Editing a minibinder against a Methanocella peroxiredoxin

The binder covers a patch formed by one helix and nearby loops of a thioredoxin-dependent peroxiredoxin from an unclassified Methanocella. The target sequence may represent one domain of the protein, and the binder is a helical minibinder of 64 residues. Nothing here has been assayed: all structures and effects on binding are computed.

Target sequence: MYRMGSRPQVGEKAPGFILRDCLGEDIGLSEYKGKRNVILAFYRGQSDKYSMEWLSQLRDDYIAFRGMDTEVLAVGPDNIENTLNIGGRYDIPFKLLCDPGLEVVRQYGVYDDIMDNAMTSAFLIDMEGIIRYMYVGKVPQDVPSNVELIKHLRDVISE

Starting binder sequence: HKTPEEIAEELENMVRHVIKHYLPESKKAKYMKILLDTLEEYKGNPEALAEALRIVLEEVIAAR

Predicted complex (target, then binder):
Amino acid sequence: MYRMGSRPQVGEKAPGFILRDCLGEDIGLSEYKGKRNVILAFYRGQSDKYSMEWLSQLRDDYIAFRGMDTEVLAVGPDNIENTLNIGGRYDIPFKLLCDPGLEVVRQYGVYDDIMDNAMTSAFLIDMEGIIRYMYVGKVPQDVPSNVELIKHLRDVISE
Amino acid sequence: HKTPEEIAEELENMVRHVIKHYLPESKKAKYMKILLDTLEEYKGNPEALAEALRIVLEEVIAAR
Repeated sequence: MYRMGSRPQVGEKAPGFILRDCLGEDIGLSEYKGKRNVILAFYRGQSDKYSMEWLSQLRDDYIAFRGMDTEVLAVGPDNIENTLNIGGRYDIPFKLLCDPGLEVVRQYGVYDDIMDNAMTSAFLIDMEGIIRYMYVGKVPQDVPSNVELIKHLRDVISE
Repeated sequence: HKTPEEIAEELENMVRHVIKHYLPESKKAKYMKILLDTLEEYKGNPEALAEALRIVLEEVIAAR
């Protein structure tokens, strides 16, 4: 019987993690401190069409995110090979990270115990590792728009 | 249960992904040619194609 972990709030430090990417390389959130802002996106996996649509939406503006010194880390429940297939099928240029145990999902307080999967969600983390914006979807298709993400990134940059 | 055709398609997607996003520019043309030649050589034989594509995938990952 799981208790959902406490959800970090805007203004708090983003919990650290290390996850493998789709080629099996370790990627740590701390790598981006002092270097890039991070859009941390939790998605529900290859079988969820809304997740695939959302990754494609993020892809479509990835150049804009890069121009704002921002990386996208998308975390999902699939194993390494299936995550690599997502990258190829949907032409995803950003980092796809594997959380098959749903450990980081629980660490961020976005685990849905009814669905046994992530609540579709996004965290905007600045270069100091501080959460500046958070969006937790009420249903799988409930995702932030790229316009909303860019708006909050501009606020981060102007401060 | 994935069909051999589905497995081959997934492996092709993986190979293309590694070539596009993980190989240095100087190697992309070489490995794209290997992929395309493999697809043509095993055309119509999805089981053999899947086996060949897994080997190509390992080679492309190693070539990073």

On the target, the helix presents Glu81, Leu84, Asn85, Gly87 and Gly88, and the loops present Cys22, Leu23, Asp91, Ile92 and Pro93, with Glu25 nearby. The binder meets them with its first and third helices and its C-terminal residue. Each step edits the running best, initially the starting design, and is compared with it. Edited residues always belong to the binder, and the residues they touch belong to the target.

The first step combines N13K, R54E and I61M. Asn13, in the first helix, rests on target Gly88, while in the third helix Arg54 forms a salt bridge with Glu81 and Ile61 touches Leu23. The variant's predicted affinity for the target decreases, and the edits are dropped. No reliable pose emerges. Repulsion between the new glutamate and target Glu81 is plausible, but no edit is isolated.

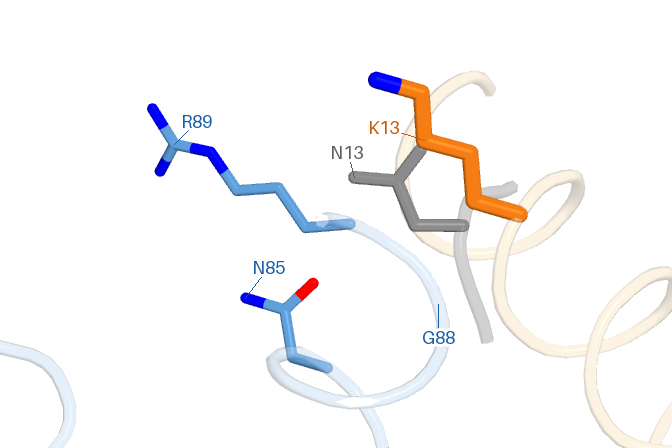
N13K near target Asn85, Gly88 and Arg89, with the old side chain in gray, the new one in orange and target residues in blue. Here and below, any dashes link polar atoms that lie close in one sampled model; a bond that most other predictions lack is treated as absent in the text.

The next step is H17F, in the first helix. His17 lies against target Leu84, Gly87 and Gly88 and hydrogen-bonds to the Gly87 backbone. Predicted affinity after H17F stands above that of the running best, and the edit is carried forward. Phe17 gives up the hydrogen bond, keeps the other contacts and reaches target Cys22, while binder Met14 loses touch with Glu81 and Val18 with Leu84. Glycines leave the target backbone exposed, and a nonpolar side chain probably covers this surface more favorably than a polar one.

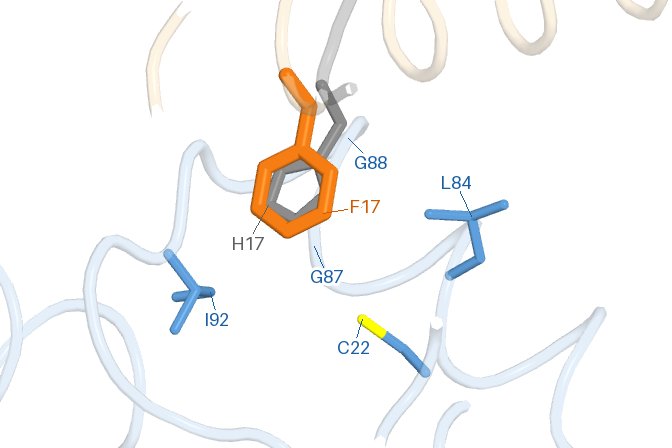
H17F beside target Cys22, Leu84, Gly87, Gly88 and Ile92.

One helical turn along, H21Y replaces a histidine that hydrogen-bonds to target Asp91 and touches Pro93. The computed outcome is a more stable complex, and Tyr21 joins the running best. Tyrosine preserves both interactions and also lies against Asp91 and Ile92, although binder Lys20 stops packing closely with Asp91. The larger ring likely covers more of this loop while still offering the aspartate a donor.

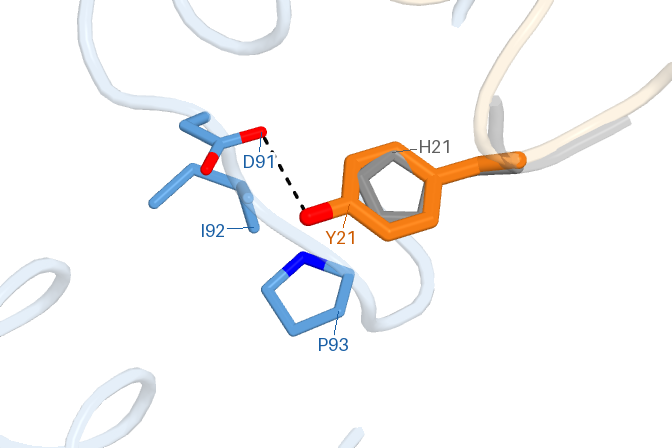
H21Y beside target Asp91, Ile92 and Pro93.

V18A shortens a first-helix valine that only grazes target Leu23 and Leu84. Applied to this binder, it is predicted to be strongly detrimental to binding and is dropped. Ala18 grazes Leu23 alone, while binder Arg54 gains a salt bridge with Glu81 and Arg64 a hydrogen bond to the Leu23 backbone. These contacts do not explain so large a loss; valine may support the packing of the binder's own helices.

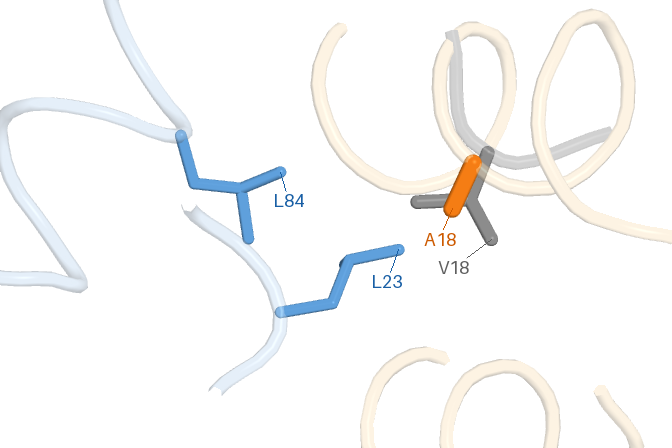
V18A near target Leu23 and Leu84.

At the C-terminus, R64W replaces an arginine that touches target Leu23 and forms a salt bridge with Glu25. The variant's modelled affinity decreases sharply, so Arg64 stays. Trp64 keeps the Leu23 contact and loses the salt bridge. The bulky, rigid indole may fit this edge of the site poorly, and the share due to the lost charge is unclear.

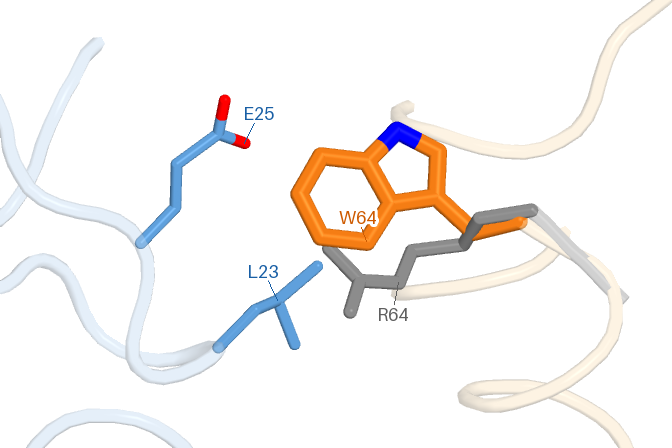
R64W beside target Leu23 and Glu25.

F17H restores histidine with Tyr21 now present, removing the ring that covers target Cys22, Leu84, Gly87 and Gly88. Expected affinity after F17H stands below that of the running best, and Phe17 is retained. His17 recovers the Gly87 backbone hydrogen bond and touches Ile92 instead of Cys22, and binder Val18 regains Leu84. The hydrogen bond apparently does not repay the cost of burying a polar ring.

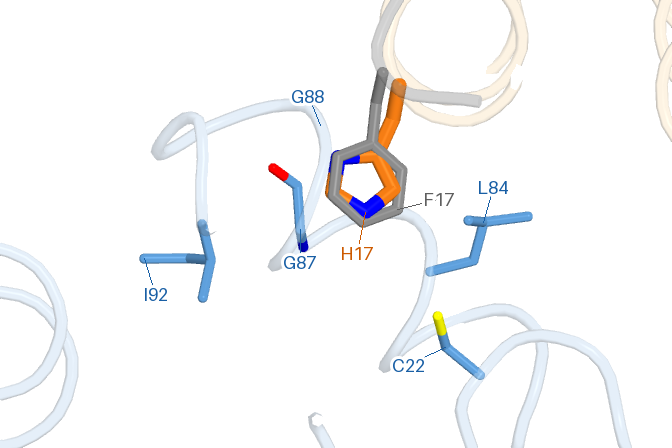
F17H beside target Cys22, Leu84, Gly87, Gly88 and Ile92.

M14L replaces a first-helix methionine that spans target Leu84 and Asn85. The edit is predicted to destabilize the complex greatly and is discarded. Leu14 touches only Leu84. Binder Val18 gains Leu23, but Glu10 leaves Asn85 and Asn13 leaves Gly88. Branched leucine probably cannot follow the surface as flexible methionine does, which would unseat this stretch of helix.

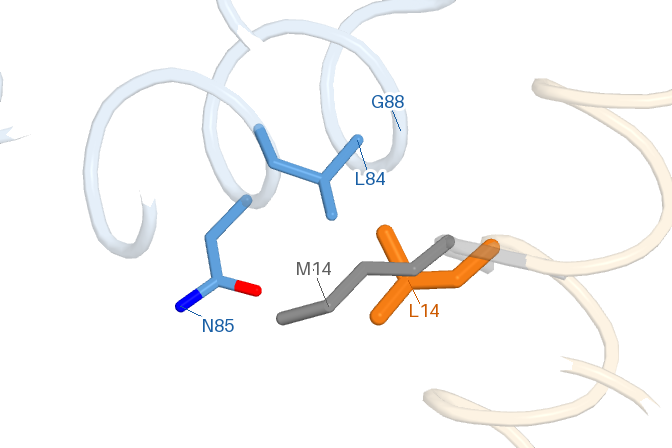
M14L near target Leu84, Asn85 and Gly88.

Y22K replaces a first-helix tyrosine that rests against target Leu23. In this binder, it is predicted to be highly detrimental to binding, and Tyr22 stays. Lys22 still reaches Leu23 but brings its positive charge close to target Lys95. Repulsion and the loss of the ring likely outweigh the salt bridge that binder Arg54 gains with Glu81.

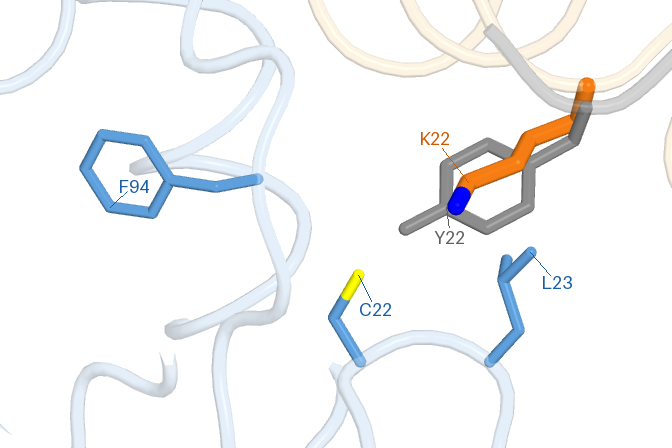
Y22K near target Cys22, Leu23 and Phe94.

N13Y enlarges the asparagine that sits on target Gly88. The variant's computed affinity falls steeply, and the edit is dropped. Tyr13 also touches Gly88 and finds no further partner. The contacts do not account for the loss, though a rigid ring may be hard to accommodate here.

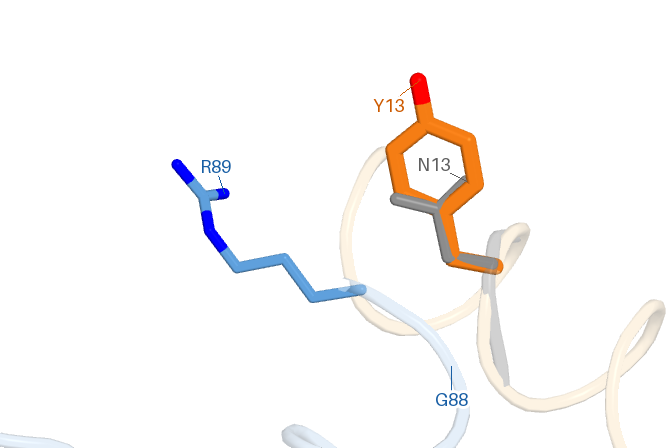
N13Y near target Gly88 and Arg89.

F17L puts an aliphatic side chain in place of the ring over target Cys22, Leu84, Gly87 and Gly88. Predicted affinity stands about level with that of the running best, which keeps Phe17. Leu17 touches only the glycines. Together with the histidine results, this suggests that nonpolar cover of Gly87 and Gly88 matters more than aromaticity or the reach to Cys22.

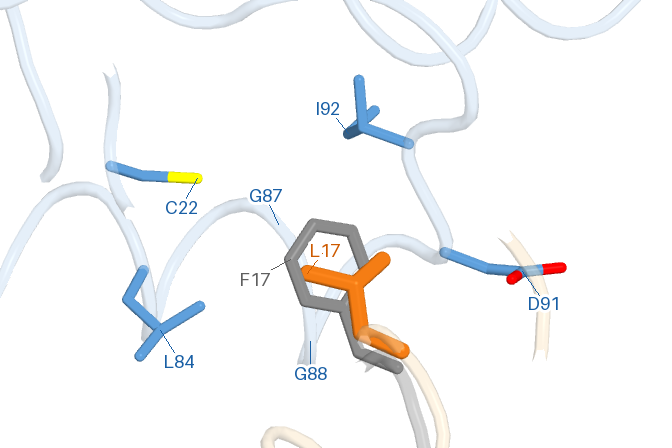
F17L near target Cys22, Leu84, Gly87, Gly88, Asp91 and Ile92.

N13R again replaces the asparagine on target Gly88. The modelled outcome leaves the complex essentially unchanged in stability, and Asn13 stays. Arg13 keeps the Gly88 contact, and binder Arg54 gains the Glu81 salt bridge. Length alone thus seems acceptable here, perhaps because arginine can bend toward solvent as tyrosine cannot.

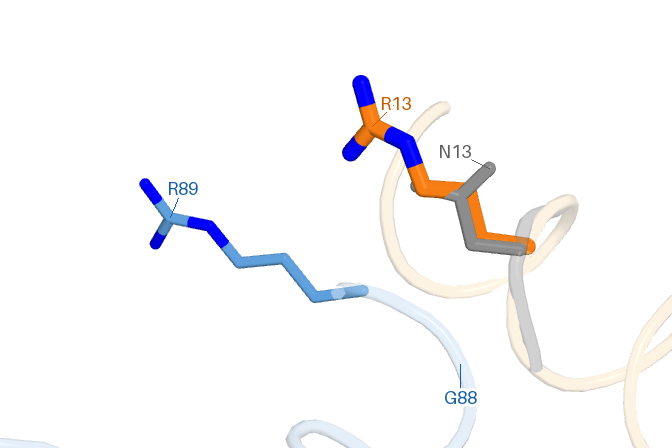
N13R near target Gly88 and Arg89.

The next step combines H1S, E58N and R64V. Neither N-terminal His1 nor third-helix Glu58 has a lasting target contact, while Arg64 touches Leu23 and pairs with Glu25. Applied together, the edits are predicted to be beneficial for binding, and all are carried forward. Ser1 and Asn58 remain without a steady partner, Val64 keeps Leu23 without the salt bridge, and binder Arg54 pairs with Glu81. Compact valine may suit Leu23 better than tryptophan does, and removing Glu58 may help near an acidic target residue, but no single edit can be credited.

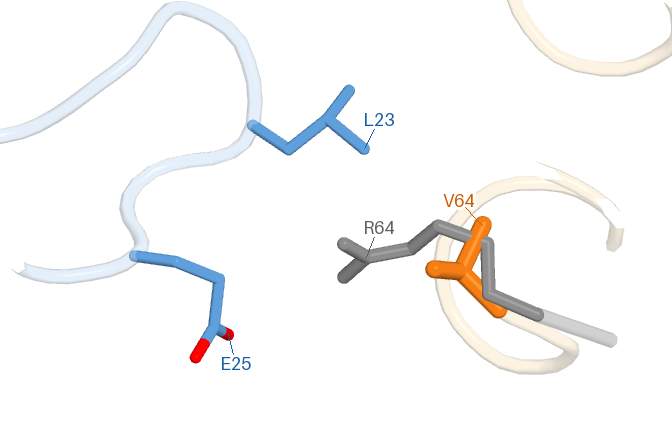
R64V beside target Leu23 and Glu25.

L36E and E41K, in the second helix, come with K43E in the following loop. None of the old residues contacts the target consistently. The variant's predicted affinity is roughly maintained, and the running best is unchanged. The new residues make no steady contact either, which probably explains why these charge changes are tolerated.

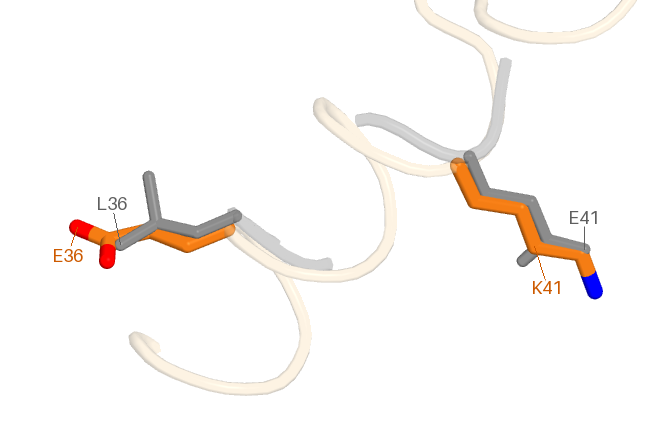
L36E and E41K, with no target residue close enough to be drawn.

V18T, L57F and I61V alter the residues facing the target's leucines: Val18 brushes Leu23 and Leu84, third-helix Leu57 touches Leu84, and Ile61 touches Leu23. Computed affinity stands far below that of the running best, and the set is discarded. The variant has no dependable pose. Changing polarity and volume together may disrupt this nonpolar cluster, but the individual effects are unknown.

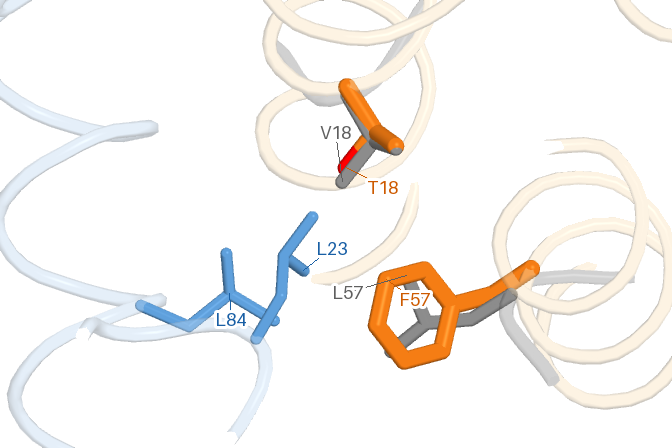
V18T and L57F near target Leu23 and Leu84.

E10R, K20E and I61V come next. In the first helix, Glu10 touches target Asn85 and Lys20 forms a salt bridge with Asp91, while Ile61 meets Leu23. The predicted outcome is a greatly destabilized complex, and none is kept. The binder cannot be placed with confidence. Glu20 could repel target Asp91 and Arg10 could repel target Arg89, though neither effect is isolated.

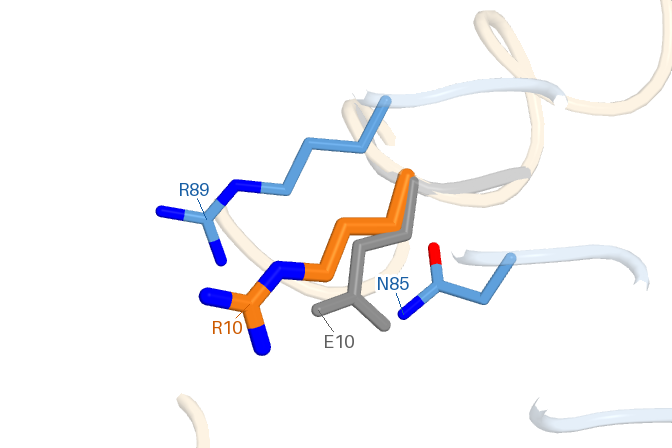
E10R near target Asn85 and Arg89, with the variant laid onto the earlier design's pose.

Another step joins F17L, K20E and Y21L. Phe17 covers target Cys22, Leu84 and the glycines, Lys20 pairs with Asp91, and Tyr21 hydrogen-bonds to Asp91 while lying along Ile92 and Pro93. The combination is predicted to be severely detrimental to binding and is dropped. Its pose is uncertain. Since F17L alone is about neutral, the likelier cause is the loss of both partners of Asp91, with a negative charge added nearby.

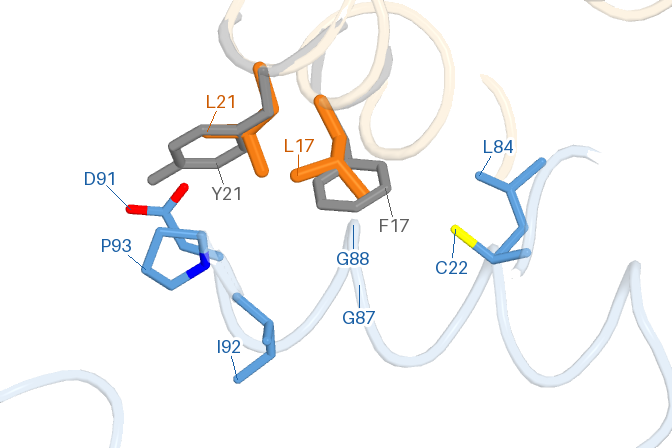
F17L and Y21L near target Leu84, Gly87, Gly88, Asp91 and Pro93, with the variant laid onto the earlier design's pose.

I61F enlarges the third-helix isoleucine that touches target Leu23. The variant's expected affinity decreases sharply, and Ile61 stays. Phe61 reaches both Leu23 and Leu84, so the contacts alone do not explain the result. The ring may crowd its neighbors in the nonpolar cluster.

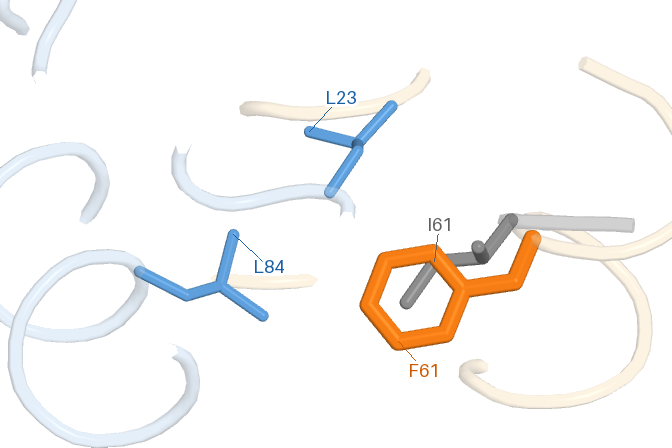
I61F beside target Leu23 and Leu84.

E10L, M14H and F17Y change successive turns of the first helix. Glu10 touches target Asn85, Met14 spans Leu84 and Asn85, and Phe17 covers Cys22, Leu84 and the glycines. Predicted affinity stands far below that of the running best, and the edits are discarded. No trustworthy pose is found. Added polarity at positions 14 and 17 may suit this surface poorly, but the edits cannot be separated.

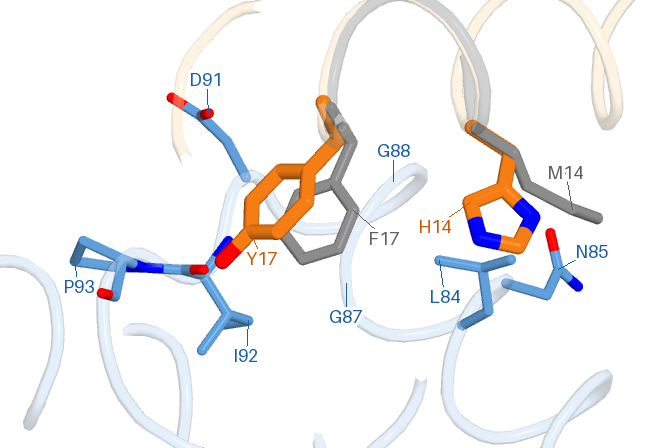
M14H and F17Y near target Leu84, Asn85, Gly87 and Gly88, with the variant laid onto the earlier design's pose.

The overall best design carries H1S, H17F, H21Y, E58N and R64V. It is predicted to bind far better than the starting design, and its interface is modelled with confidence.

Final binder sequence: SKTPEEIAEELENMVRFVIKYYLPESKKAKYMKILLDTLEEYKGNPEALAEALRIVLNEVIAAV

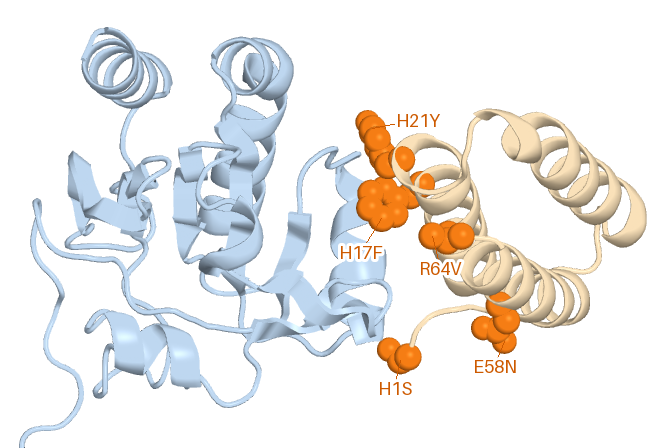
The final complex, with the target in pale blue, the binder in pale orange and side chains that differ from the start as orange spheres.

For this target, the predictions favor a binder whose first helix offers methionine at position 14 against Leu84 and Asn85, phenylalanine or leucine at 17 over Gly87 and Gly88, and tyrosine at 21 along Asp91, Ile92 and Pro93. They favor retaining binder Val18 and Tyr22 near Leu23, and aliphatic side chains at 57 and 61 against the target's leucines. Valine at 64 is supported only as part of a combined change. Binder Lys20 and Arg54 complement target Asp91 and Glu81, although the Arg54 salt bridge also appears in variants predicted to bind much worse.

The predictions disfavor large rings at binder positions 13, 61 and 64, leucine at 14, histidine at 17, alanine at 18 and lysine at 22. Acidic residues at 20 and 54 also look unfavorable, though they are tried only in combinations. An added contact or hydrogen bond does not by itself raise predicted affinity; the shape and polarity of each side chain appear to matter more.